# Designing a nanobody against a ribosomal subunit interface protein

The target was a ribosomal subunit interface protein from Bacteroidota, or possibly one domain of it.

Target sequence: MNMKMQSIGFKADSKLEAFINQKFKKLEKLESTITGYDVILNLDKSSTKDNKVVEVKIKVPGSELFAKKKSTSFEEAADLVSEALRTQILKYKEVKANK

Starting nanobody: EVQLVESGGGLVQPGGSLRLSCAASGFTFSEYYMSWVRQAPGKGLEWVATINDIGIPLDYVDSVQGRFTISRDNAKKSLYLQMNSLRAEDTAVYYCARVSRISPLSPEGVDKRGQGTLVTVSS

The site spanned target strands bearing Ser63, Glu64, Leu65, Phe66 and Lys69, and a helical surface bearing Gln88, Lys91 and Tyr92. The binder's CDR2 loop reached both regions, while CDR1 and CDR3 met the strands. Numbering runs sequentially along each chain and follows no antibody scheme.

All structures and effects on binding here were computed rather than measured, so they are at best reasonable guesses. Each mutant was made from, and compared with, the best design so far.

## Isoleucine 56 to aspartate

Ile56 in the binder's CDR2 rested against target Leu65, Gln88, Lys91 and Tyr92. Aspartate at this position was predicted to strongly disfavor binding, and Ile56 stayed. No reliable binding pose emerged, probably because burying a charge against this largely nonpolar patch is costly.

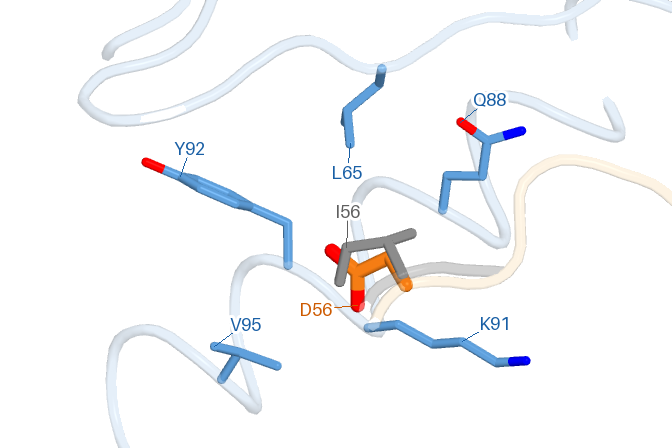
Isoleucine 56 (old, gray) to aspartate (new, orange), overlaid on the earlier pose, with target Leu65, Gln88, Lys91, Tyr92 and Val95 in blue. Throughout, dashed lines are the polar contacts of just the one model drawn; the text counts only contacts that most of the models share.

## Tyrosine 33 to asparagine and isoleucine 102 to serine

Tyr33 in CDR1 hydrogen-bonded to target Glu64, while Ile102 in CDR3 had no consistent partner. With both mutations, the binder was expected to bind more strongly, and it became the best design so far. Neither new residue made a lasting contact, but binder Arg101 gained a salt bridge to Glu64. Neither mutation could be credited alone.

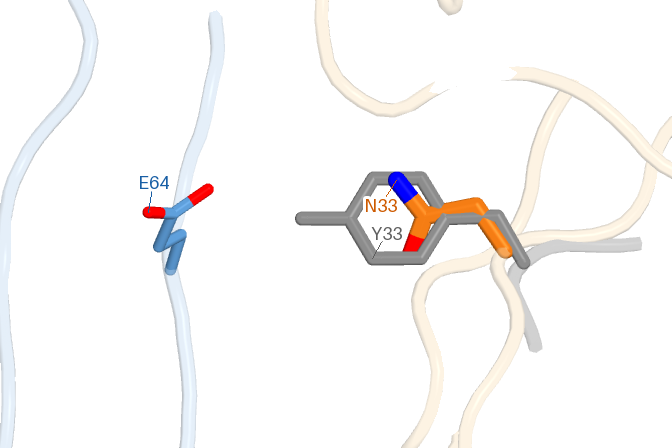
Tyrosine 33 to asparagine, beside target Glu64.

## Aspartate 53 to asparagine

Asp53 in CDR2 hydrogen-bonded to target Ser63. Put simply, asparagine made the binder stick more tightly in the prediction, and it was kept. Asn53 retained that bond and added one to the backbone of target Gly62, plausibly because an amide can donate hydrogen bonds as well as accept them.

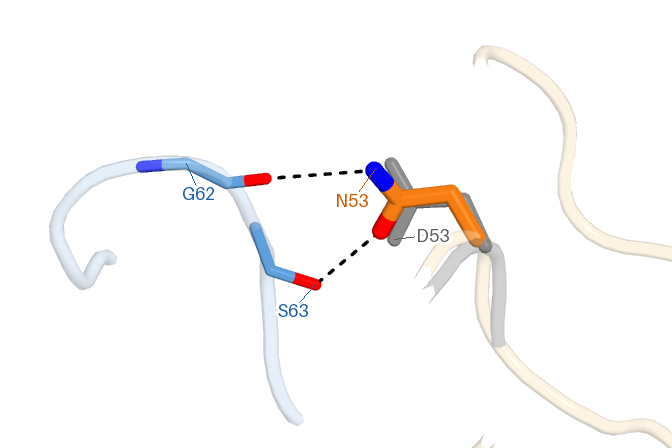
Aspartate 53 to asparagine, with target Gly62 and Ser63.

## Leucine 105 to valine

Leu105 in CDR3 lay against target Phe66. The computed outcome for valine was negative for binding, so leucine remained. The binder shifted, placing Val105 against target Ile40. Binder Pro104 left Phe66, and Arg101 lost a backbone hydrogen bond to target Lys57. Leucine's longer reach may have held the loop on the aromatic ring.

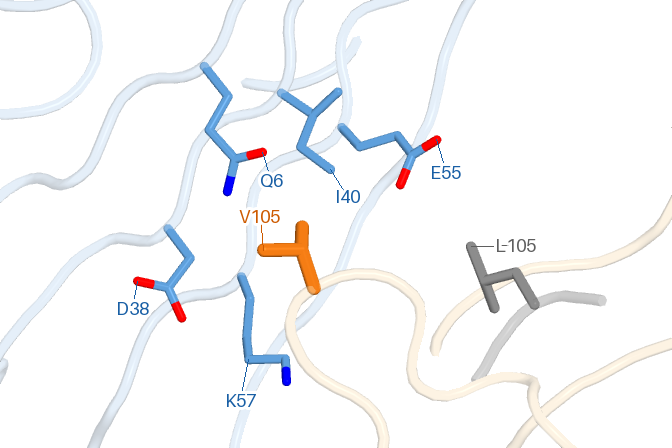
Leucine 105 to valine, with the earlier binder overlaid on the new pose near target Ile40, Glu55 and Lys57.

## Arginine 101 to glycine

Binder Arg101 lay along target Glu64, formed a salt bridge with it, and bonded through its backbone to target Lys57. Glycine here had a roughly neutral predicted influence on binding and was not adopted. Gly101 only grazed Lys57, suggesting that arginine's contacts brought little net benefit.

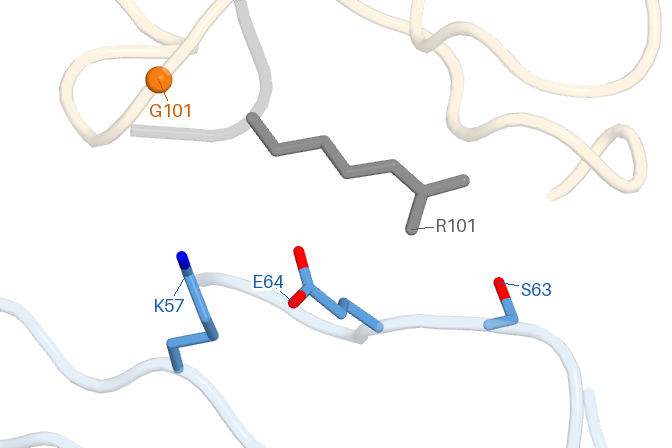
Arginine 101 to glycine, with target Lys57, Ser63 and Glu64.

## Isoleucine 56 to glutamate

Binder Ile56 now sat against target Gln88, Lys91 and Tyr92. With glutamate instead, the binder was expected to bind far less strongly, and the mutant was dropped. It could not be placed reliably on the target. As with aspartate, a carboxylate seemed ill suited to this patch.

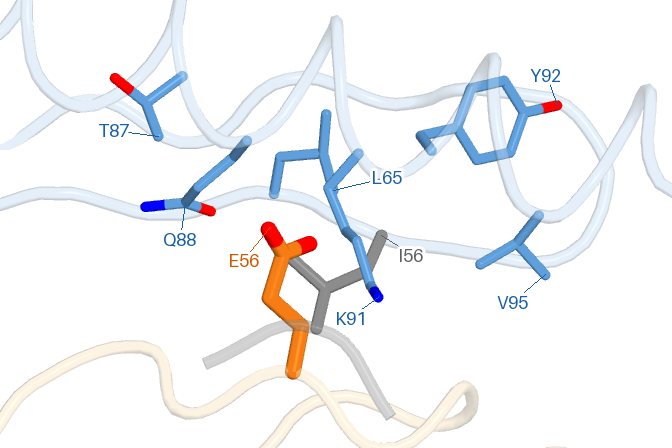
Isoleucine 56 to glutamate, among target Leu65, Gln88, Lys91, Tyr92 and Val95.

## Arginine 101 to alanine and serine 102 to arginine

Binder Arg101 engaged target Lys57 and Glu64, whereas Ser102 had no regular contact. The double mutant was predicted to stick about as before and was not kept. Ala101 merely brushed those two residues, and Arg102 found no stable partner. Again, the salt bridge appeared dispensable.

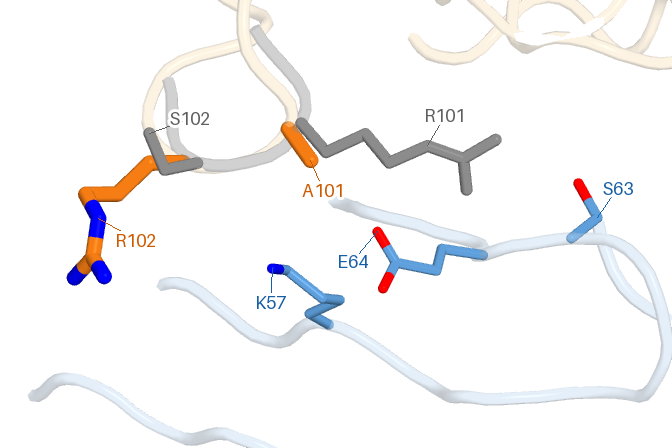
Arginine 101 to alanine and serine 102 to arginine, near target Lys57, Ser63 and Glu64.

## Asparagine 52 to serine and serine 102 to histidine

Asn52 in CDR2 hydrogen-bonded to target Ser63 and the Glu64 backbone, while binder Ser102 remained unengaged. The computed outcome for the pair was negative for binding, and it was set aside.

Ser52 only skimmed Ser63 and Glu64, and His102 hardly reached target Glu55. Binder Leu58 gained packing against target Gln88, while Arg101 lost its bond to target Lys57. Serine may have been too short to replace asparagine, though the two mutations were not separated.

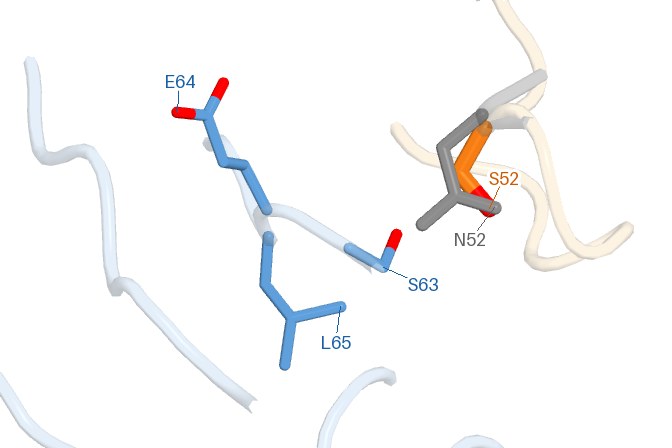
Asparagine 52 to serine, with target Ser63, Glu64 and Leu65.

## Asparagine 53 to glutamate

Binder Asn53 bonded to target Ser63 and the Gly62 backbone. Glutamate here disfavored binding in the prediction, so asparagine stayed. Glu53 held Ser63 but lost Gly62, and the bond from binder Arg101 to target Lys57 also disappeared. Like aspartate, glutamate lacks the donor that Gly62 probably required.

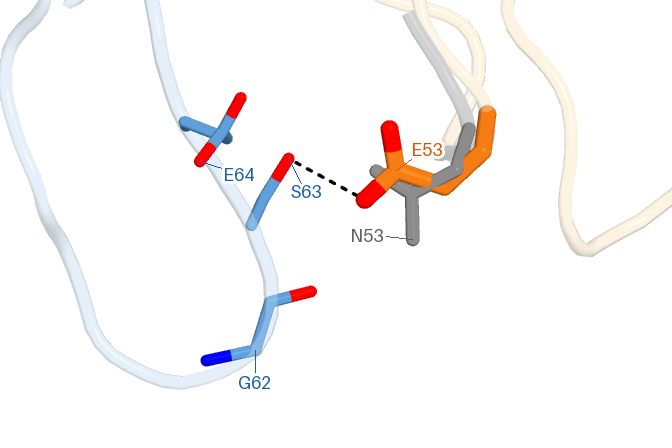
Asparagine 53 to glutamate, near target Gly62, Ser63 and Glu64.

## Asparagine 52 to arginine and leucine 105 to valine

Binder Asn52 bonded to target Ser63 and Glu64, and Leu105 leaned on target Phe66. With both replaced, the binder was expected to bind much less strongly, and neither mutation was kept. No trustworthy pose was found. Valine had already been unfavorable alone, and the bulky arginine may also have crowded the target strand.

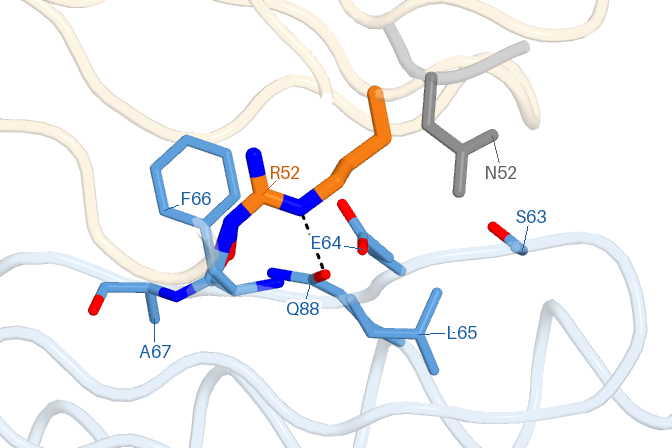
Asparagine 52 to arginine, with target Ser63 through Ala67 and Gln88.

## Asparagine 52 to leucine and arginine 101 to lysine

Binder Asn52 held target Ser63 and the Glu64 backbone, while Arg101 met target Lys57 and Glu64. Put simply, this pair was predicted to make the binder stick far less tightly, and it was discarded.

Leu52 traded the hydrogen bonds for packing against target Leu65, and Lys101 made only glancing contacts. Binder Leu58 also lost its backbone bond to target Gln88. Since position 101 had tolerated glycine and alanine, losing Asn52 was the likelier cause, although it was not tested alone.

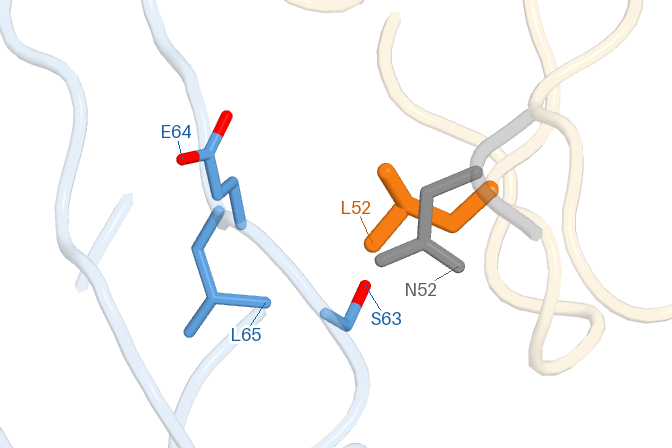
Asparagine 52 to leucine, beside target Ser63, Glu64 and Leu65.

## Isoleucine 54 to valine

Ile54 in CDR2 touched target Ser63 and Tyr92. The computed outcome for valine was essentially flat, and isoleucine stayed. Val54 kept Ser63 but no longer reached Tyr92, so that contact apparently mattered little.

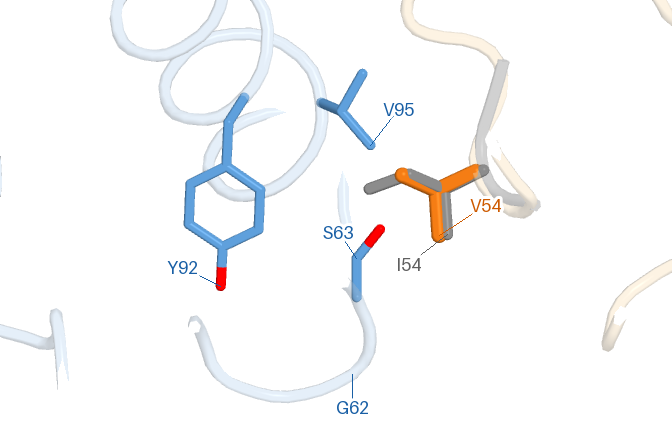
Isoleucine 54 to valine, with target Gly62, Ser63, Tyr92 and Val95.

## Asparagine 53 to leucine

Binder Asn53 still bridged target Gly62 and Ser63. Leucine here was predicted to disfavor binding heavily and was rejected. Leu53 scarcely met either residue, and binder Arg101 lost its bond to target Lys57. Leucine resembles asparagine in size, which pointed to hydrogen bonding as the missing property.

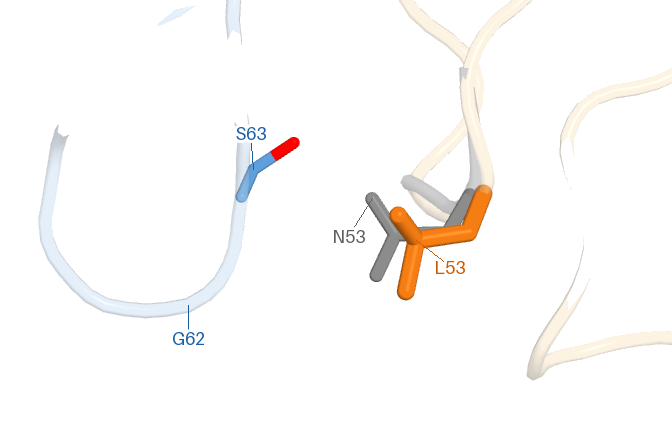
Asparagine 53 to leucine, beside target Gly62 and Ser63.

## Asparagine 33 to tryptophan

Binder Asn33 had no persistent contact with the target. With tryptophan there, the binder was expected to bind more strongly, and this became the best design so far. Trp33 lay against target Glu64 and Phe66, and binder Ile56 gained contact with target Val95. The broad indole ring probably covered surface that asparagine could not reach.

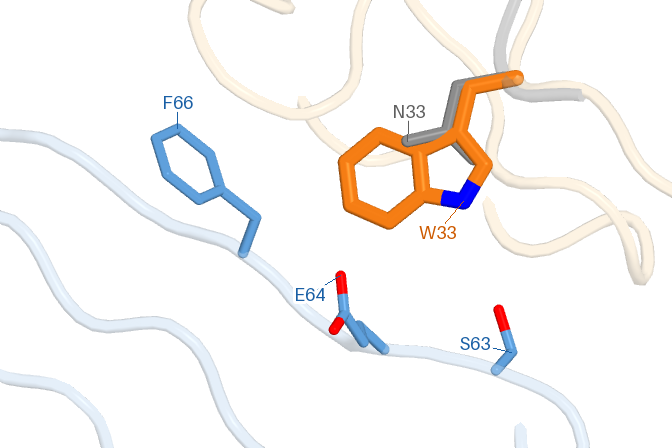
Asparagine 33 to tryptophan, with target Ser63, Glu64 and Phe66.

## Proline 57 to glutamate

Pro57 in CDR2 lightly brushed target Gln88 and Lys91. Glutamate made the modelled binder stick less tightly, so proline was retained. Glu57 formed a salt bridge with Lys91, but binder Ile56 lost target Val95, and Arg101 lost its salt bridge to target Glu64. Proline's hold on the loop's shape may have been worth more than the new charge pair.

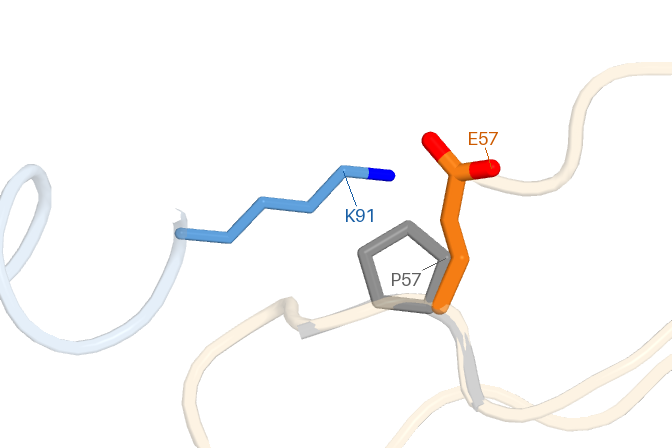
Proline 57 to glutamate, beside target Lys91.

## Tryptophan 33 to isoleucine

Binder Trp33 covered target Glu64 and Phe66. The computed outcome for isoleucine was negative for binding, and tryptophan stayed. Ile33 made no lasting contact, and binder Ile56 lost target Val95. Hydrophobicity without reach was apparently not enough.

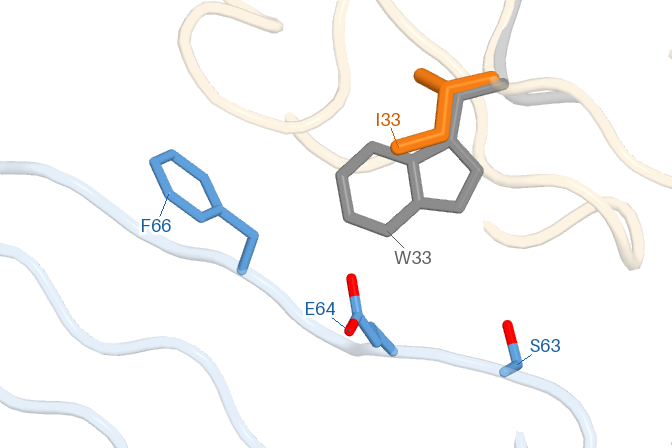
Tryptophan 33 to isoleucine, near target Ser63, Glu64 and Phe66.

## Tryptophan 33 to arginine

This mutation also replaced the binder ring lying on target Glu64 and Phe66. Arginine here was predicted to strongly disfavor binding and was not kept. Arg33 only grazed Glu64 despite their opposite charges, and binder Ile56 again lost target Val95. A flexible, charged chain seemed a poor substitute for a flat ring.

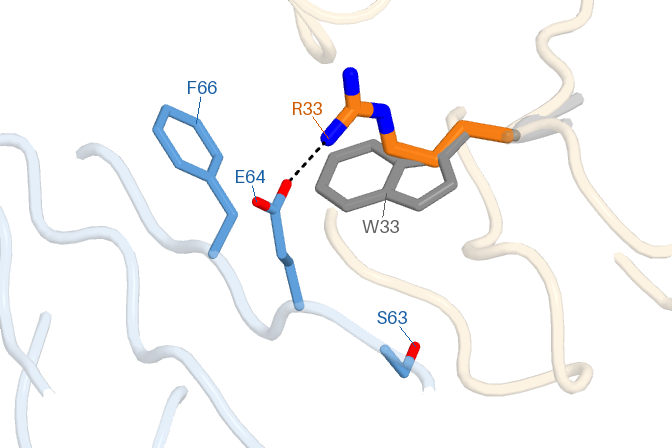
Tryptophan 33 to arginine, with target Ser63, Glu64 and Phe66.

## The final design

The best design overall carried tyrosine 33 to tryptophan (by way of asparagine), aspartate 53 to asparagine and isoleucine 102 to serine. Its predicted binding was far better than that of the starting nanobody, and its interface was modelled with confidence.

Final sequence: EVQLVESGGGLVQPGGSLRLSCAASGFTFSEYWMSWVRQAPGKGLEWVATINNIGIPLDYVDSVQGRFTISRDNAKKSLYLQMNSLRAEDTAVYYCARVSRSSPLSPEGVDKRGQGTLVTVSS

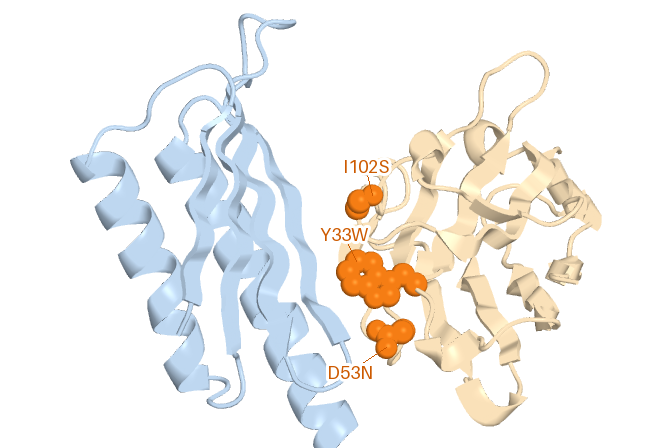
The final complex, with the target pale blue, the binder pale orange and the side chains that differ from the start as orange spheres.

## What this target wants from a binder

The predictions favored an interface built around the binder's CDR2. Asparagines at 52 and 53 supplied hydrogen bonds along target Gly62 to Glu64, and nonpolar Ile56 fitted between target Leu65 and the helix. Position 54 accepted isoleucine or valine, and proline was preferred to glutamate at 57. The Leu58 backbone bonded to target Gln88 and Asp59 paired with target Lys69, though neither binder position was varied.

Around target Phe66, the predictions favored a large aromatic side chain at binder position 33 and leucine at 105, alongside Pro104. Position 101 tolerated small residues despite arginine's visible contacts.

They argued against acids at binder position 56, acids or leucine at 53, valine at 105, and isoleucine or arginine at 33. Replacing Asn52 also looked unfavorable, although that evidence came only from double mutants.